A methionine on a helix of small ribosomal subunit protein uS9 offers a hydrophobic foothold amid asparagines and a nearby aspartate. This surface is the target, and the binder is a nanobody. All structures and outcomes here are computed predictions, with no experiment to confirm them.

Target sequence: MVEKNTYFIGVGRRKTAVATVKLTSGNGVIVIDGKPIEERFTRVQERNVILNPMMVTDTMGKYNAVIKVLGGGVAGQSGAIAHGIARALEKSDDKLRATLKSNGLLTRDDRTKERKKPGLKRARKAPQYTKR

Starting nanobody: QVQLVETGGGLVQAGGSLRLSCVASGGTSPIIIMGWFRQAPGKERDFVAGIYNSDGSTYYQDSVKGRFTISRDNAKNTVYLQMNSLKPEDTAVYYCKAYLTDSGSLRVGSSVWGRGTLVTVSS

Folding the sequences together gives this model.
């Protein structure tokens, strides 16, 4: 029987890495690209980065996470995952937003309304249509 | 059962310093993370700092970076929070927390709070 569908999806980005995070109520199981976190990220530093959003929000052990990550190197991927977890947590409880923000965990896009970053850009998007 | 006892709270003038201690005792489950949270009157408990047992790495709330330092003495099974340049908005009950694993994995099997220690910063 399928359980209730309470879940939260967050997409995180760091450098060229993109992570898609799905959180469901659970007991702290984290699976990344079909592997347990310890198997997918063998270095402690990257695993701790991934855990930070749940540590700061005191949600360690409250969710299971299923994660897909593409692009970037190991450091970019761990950052993207952390960002994705933070965005999923924000959706789960709006009260967590302030904590996540004050810990720099929601800052993915420092774009203001009008800005251009080298290599990442509005300039490479489809041109505007000017019609008469 | 792991128990946490905080000490070191008190009344201090703005600009002053305090050092909090949290001693963990008892229990058989390994501690993988220890940290400090605080609760100001009428507010929810908020993260302050954490330390990972695996490599000693730390993480701080932005508002305390550069002022607070978390550290661990493994021989004494104690975590410290050195609080410098204290401000009235740091006034809160400070709680120690430990996250425990069943088998040395990263999966949290349980967690424990301390009883809290009051820090009052007067202007």

Numbering runs sequentially along each chain, without an antibody scheme. That methionine, target Met55, meets the binder's Ile33, Phe47, Tyr52 and Tyr59. Each mutant is built from and compared with the baseline, the best design so far.

Against the target, Y59G/L106N makes for a far worse predicted binder. In CDR2, Tyr59 covers target Met55 and Val56 and hydrogen-bonds to the Asn103 backbone, while Leu106 in CDR3 lies against target Ile37, Glu38, Arg47 and Leu51. The mutant has no reliable binding pose, plausibly because both replacements remove hydrophobic surface.

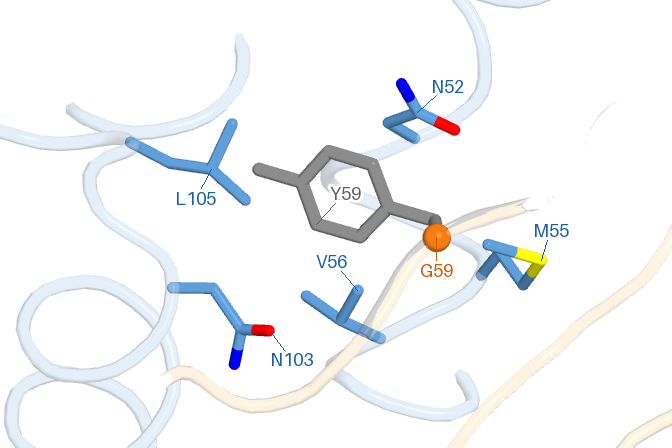
Y59G on the baseline pose, with the old side chain gray, the new residue orange, and target Asn52, Met55, Val56, Asn103 and Leu105 blue. Dashes in these pictures mark polar contacts in a single prediction; the description keeps to bonds found in a majority of the models.

I32Y/D102E appears to boost predicted binding and becomes the baseline. Ile32 in CDR1 has no lasting contact, whereas the larger tyrosine reaches target Leu51. CDR3 position 102 has no steady partner with either acid, so the added packing is the likelier cause, though neither replacement is tested alone.

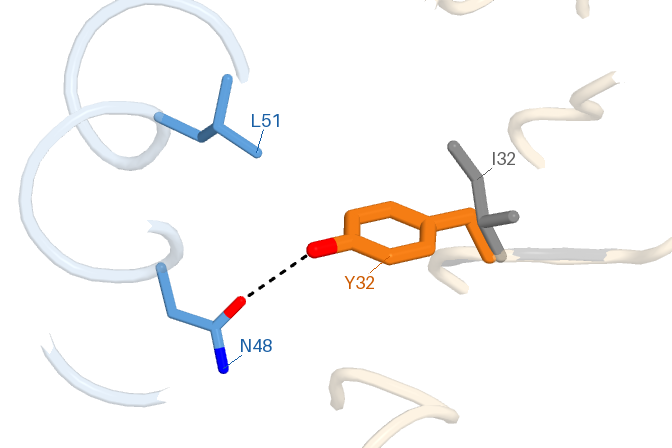
I32Y beside target Asn48 and Leu51.

Given Y52F/L106T, modelled binding drops sharply. Tyr52 in CDR2 rests on target Leu51 and Met55 and hydrogen-bonds to Asn52 and the Asn48 backbone. Phenylalanine lacks its hydroxyl, and threonine offers less surface than leucine to target Glu38 and Arg47. The mutant cannot be placed confidently, and either loss could be responsible.

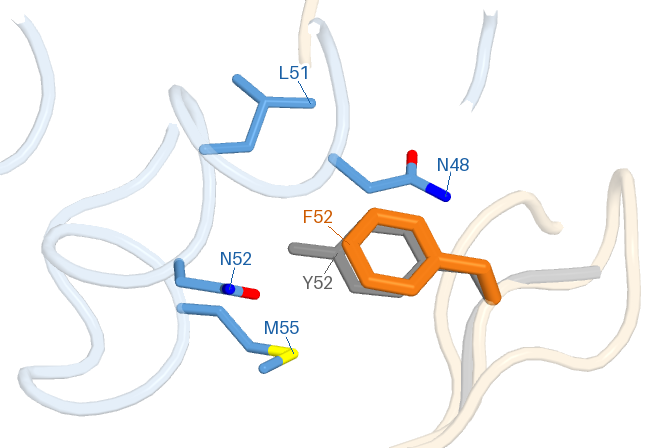
Y52F on the baseline pose, with target Asn48, Leu51, Asn52 and Met55.

D55A/R107Y is predicted to impair binding severely. Asp55 in CDR2 touches target Val44 and hydrogen-bonds to Asn48, while Arg107 in CDR3 lies along target Gly28 and Val29. Alanine's side chain cannot hydrogen-bond, and a stiff ring may suit that loop poorly, but the mutant's position is too uncertain to tell.

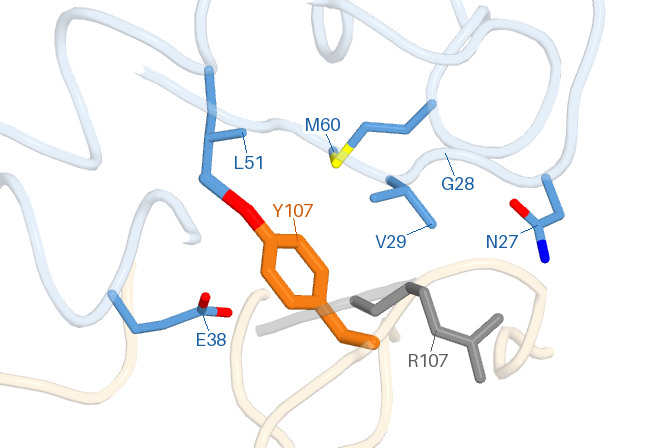
R107Y near target Asn27, Gly28 and Val29.

The I33V/Y52L mutant is expected to bind far less strongly than the baseline. Ile33 in CDR1 and Tyr52 both touch target Met55. Valine shortens one, and leucine strips the other of its ring and hydroxyl, which may explain why no convincing complex emerges.

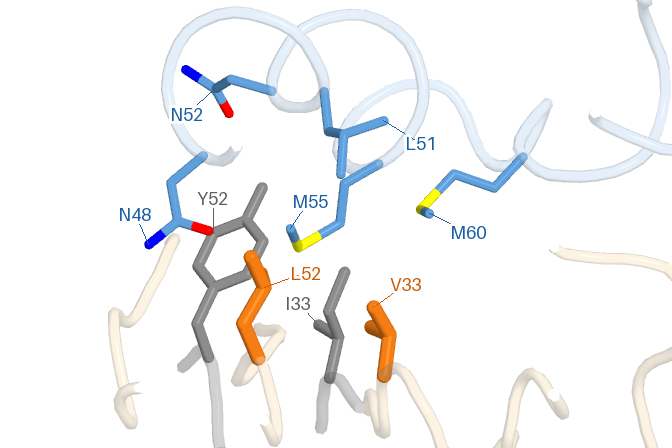
I33V/Y52L among target Asn48, Asn52, Met55 and Met60.

Swap in P30S/S105T and the nanobody ends up a stronger predicted binder, so both replacements join the baseline. Neither position 30 in CDR1 nor 105 in CDR3 steadily touches the target, before or after. The contacts do not explain the gain, although a change in loop shape is possible.

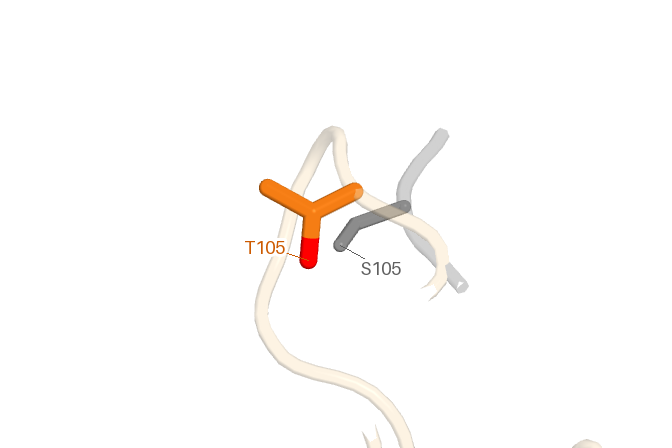
S105T, with no target residue close enough to draw.

Y52F/S54G makes for a much worse binder in the prediction. The Tyr52 hydroxyl goes again, along with the Ser54 side chain in CDR2, which now sits against target Val44. Glycine may also loosen the loop, and the mutant finds no dependable pose.

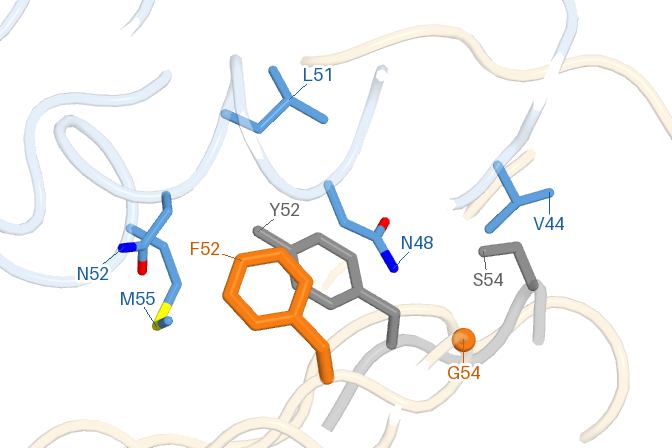
Y52F/S54G with target Val44, Asn48, Asn52 and Met55.

M34V/Y52F appears to compromise computed binding heavily. Phe52 keeps the packing against target Asn48, Leu51 and Met55 but loses the hydrogen bonds to Asn52 and the Asn48 backbone. Bonds from binder Ser57 to target Asn48 and from binder Tyr59 to target Asn103 also disappear. This suggests that the hydroxyl helps seat CDR2, although position 34 in CDR1, without steady contact in either form, could act indirectly.

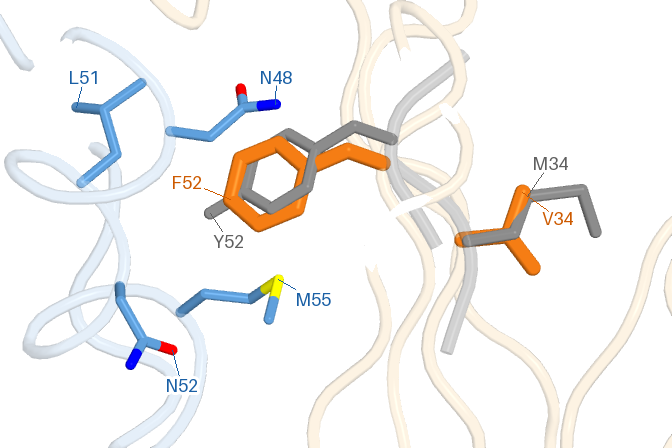
M34V/Y52F with target Asn48, Leu51, Asn52 and Met55.

With Y52F/N53S, predicted binding falls steeply. Asn53 in CDR2 has no regular partner on the target, so the missing Tyr52 hydroxyl is again the simpler explanation, though there is no trustworthy pose to check it against.

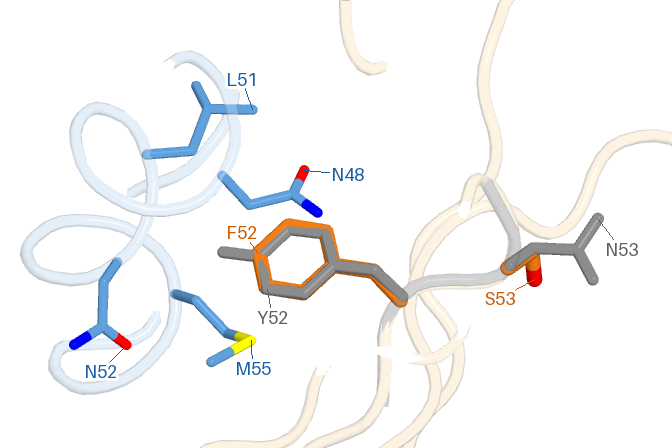
Y52F/N53S beside target Asn48, Leu51, Asn52 and Met55.

N53S/L106T is expected to impair binding greatly. Tyr52 is intact, yet the binder's placement becomes uncertain. The smaller, more polar threonine may fail to reproduce leucine's packing against target Glu38 and Arg47, or binder Asn53 may help shape its loop.

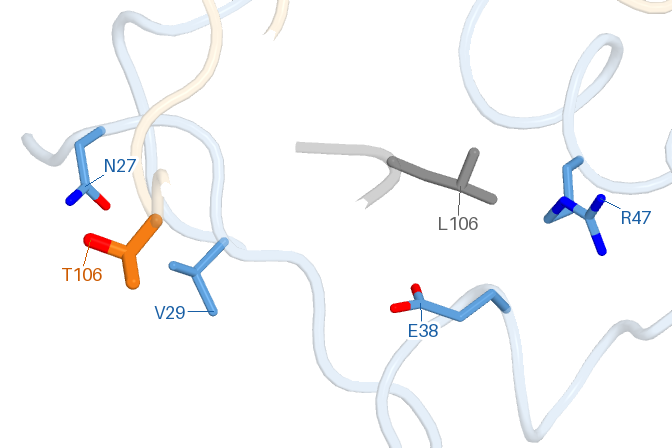
L106T on the baseline pose, near target Glu38 and Arg47.

The Y32A/L106G mutant is modelled to bind much less strongly than the baseline. Ala32 no longer reaches target Leu51, while Gly106 loses target Arg47 and only grazes Glu38. Bulk seems useful at these positions, since even charged target residues have carbon stems for a hydrophobic side chain to lean on.

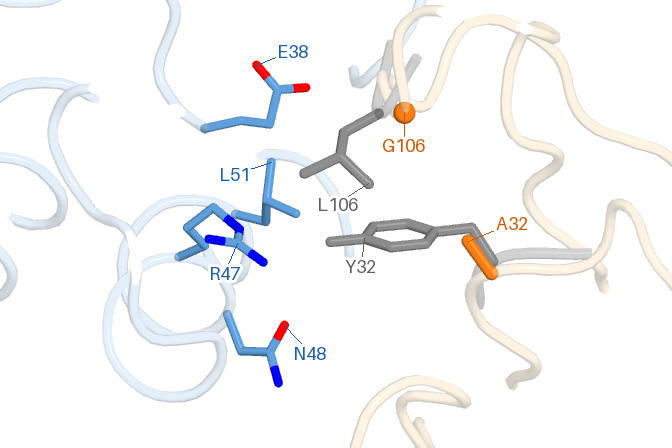
Y32A/L106G with target Glu38, Arg47, Asn48 and Leu51.

Swap in Y59G/V108H and the result is a far weaker predicted binder. Glycine again removes the ring covering target Met55 and Val56. In CDR3, a larger, polar histidine replaces Val108, a natural hydrophobic partner for target Met60. No clear pose remains, and the earlier Y59G result casts suspicion on the lost ring without clearing histidine.

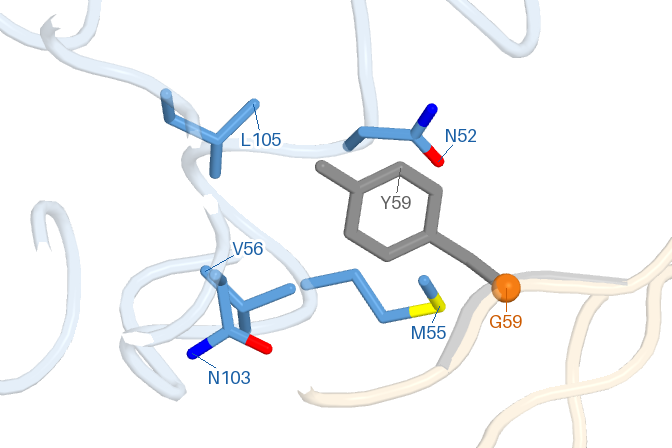
Y59G on the baseline pose, facing target Asn52, Met55, Val56 and Asn103.

I33F/K97M makes for a far poorer modelled binder. Lys97 in CDR3 forms a salt bridge with target Asp58 that neutral methionine cannot keep. Phenylalanine may also crowd the spot where Ile33 meets target Met55, but without a settled pose the effects cannot be separated.

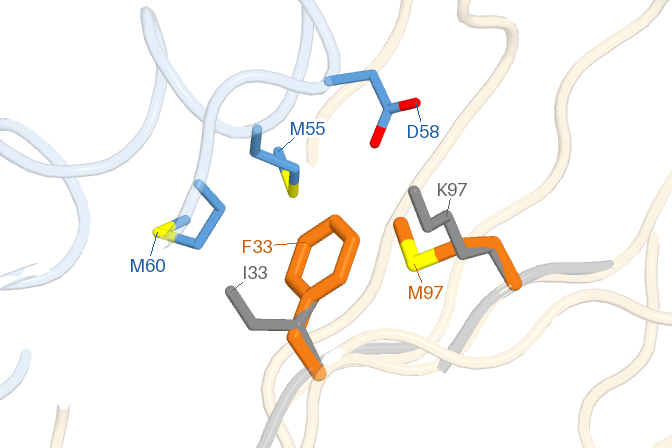
I33F/K97M on the baseline pose, with target Met55, Asp58 and Met60.

Y52D/K97R appears to compromise predicted binding badly. Aspartate puts a short, charged group where a ring covers target Leu51 and Met55, probably a poor trade. Arginine keeps the charge that pairs with target Asp58 but changes its geometry. The mutant docks too uncertainly to show whether that bridge survives.

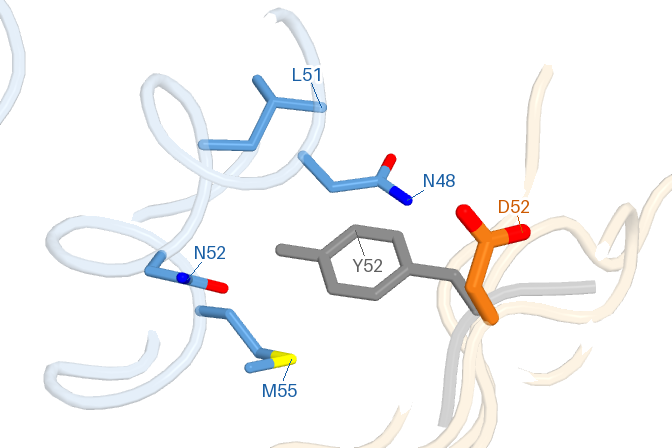
Y52D on the baseline pose, among target Asn48, Leu51, Asn52 and Met55.

Given D55G/Y99I, computed binding drops a long way. Binder Asp55 hydrogen-bonds to target Asn48, while Tyr99 in CDR3 bonds to target Asp58 and leans on Met60. Neither new residue can make a side-chain hydrogen bond, a plausible reason why no reliable complex forms.

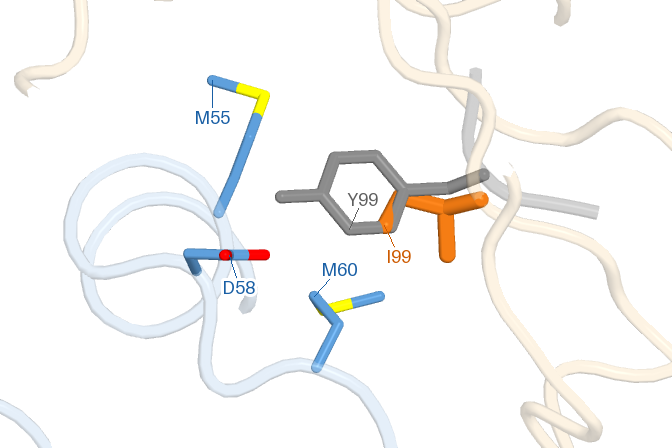
Y99I near target Met55, Asp58 and Met60.

I33V/S54A probably makes little difference to predicted binding, and the baseline stays. Val33 touches target Met60 in place of Met55, and Ala54 keeps serine's contact with target Val44. This tolerance suggests that Y52L is the main trouble in I33V/Y52L.

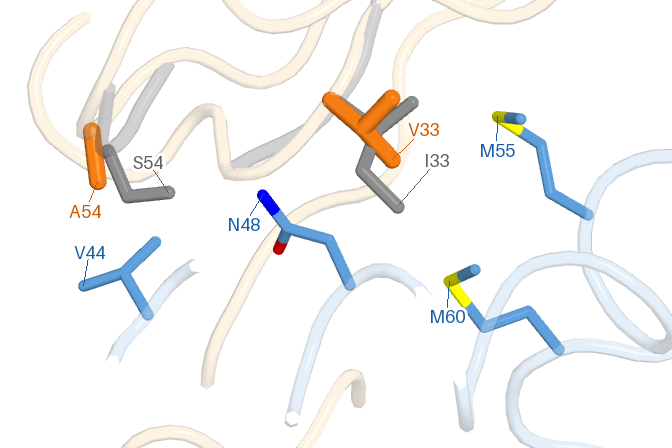
I33V/S54A with target Val44, Asn48, Met55 and Met60.

The S57Q/K97H mutant is predicted to bind far less strongly than the baseline. Gln57 in CDR2 preserves the hydrogen bond to target Asn48, but the shorter, mostly neutral His97 only brushes target Asp58, and the salt bridge is gone. The bridge from framework Glu44 to target Lys95 also disappears, along with some packing by binder Tyr52 and Tyr59. Lost charge pairing is a likely cause, though glutamine's extra length may contribute.

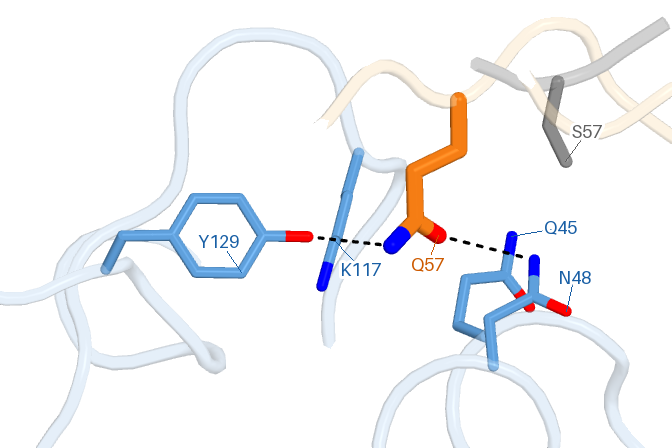
S57Q near target Gln45 and Asn48.

The best design overall carries P30S/I32Y/D102E/S105T and is predicted to bind far better than the starting nanobody.

Final sequence: QVQLVETGGGLVQAGGSLRLSCVASGGTSSIYIMGWFRQAPGKERDFVAGIYNSDGSTYYQDSVKGRFTISRDNAKNTVYLQMNSLKPEDTAVYYCKAYLTESGTLRVGSSVWGRGTLVTVSS

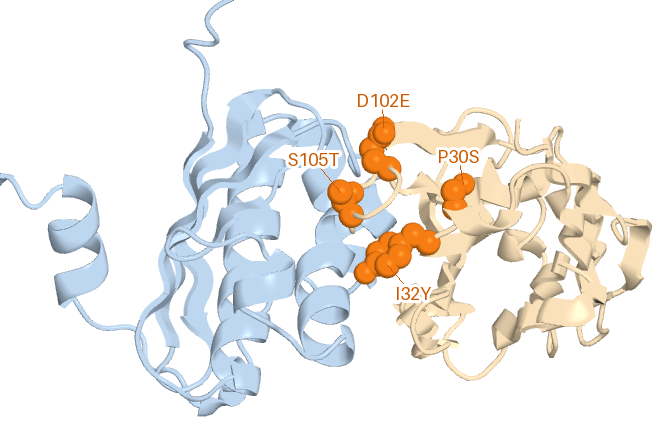
The final complex, with the target pale blue, the binder pale orange and the side chains that differ from the start as orange spheres.

For this target, the predictions favor tyrosines at binder positions 52 and 59, whose rings cover target Met55 while they hydrogen-bond to surrounding asparagines. They also favor small polar residues at 55 and 57 facing target Asn48, Lys97 and Tyr99 facing target Asp58, and hydrophobic side chains at 106 and 108. Because the replacements come in pairs, these individual preferences remain inferences.

The room for predicted gains lies around that core, with a tyrosine at binder position 32 reaching target Leu51, and Ser30 with Thr105 in the loops. Modest trimming to Val33 and Ala54 is tolerated. The predictions argue against removing the Tyr52 hydroxyl or the Tyr59 ring, making Leu106 smaller or polar, and giving up the positive charge opposite target Asp58.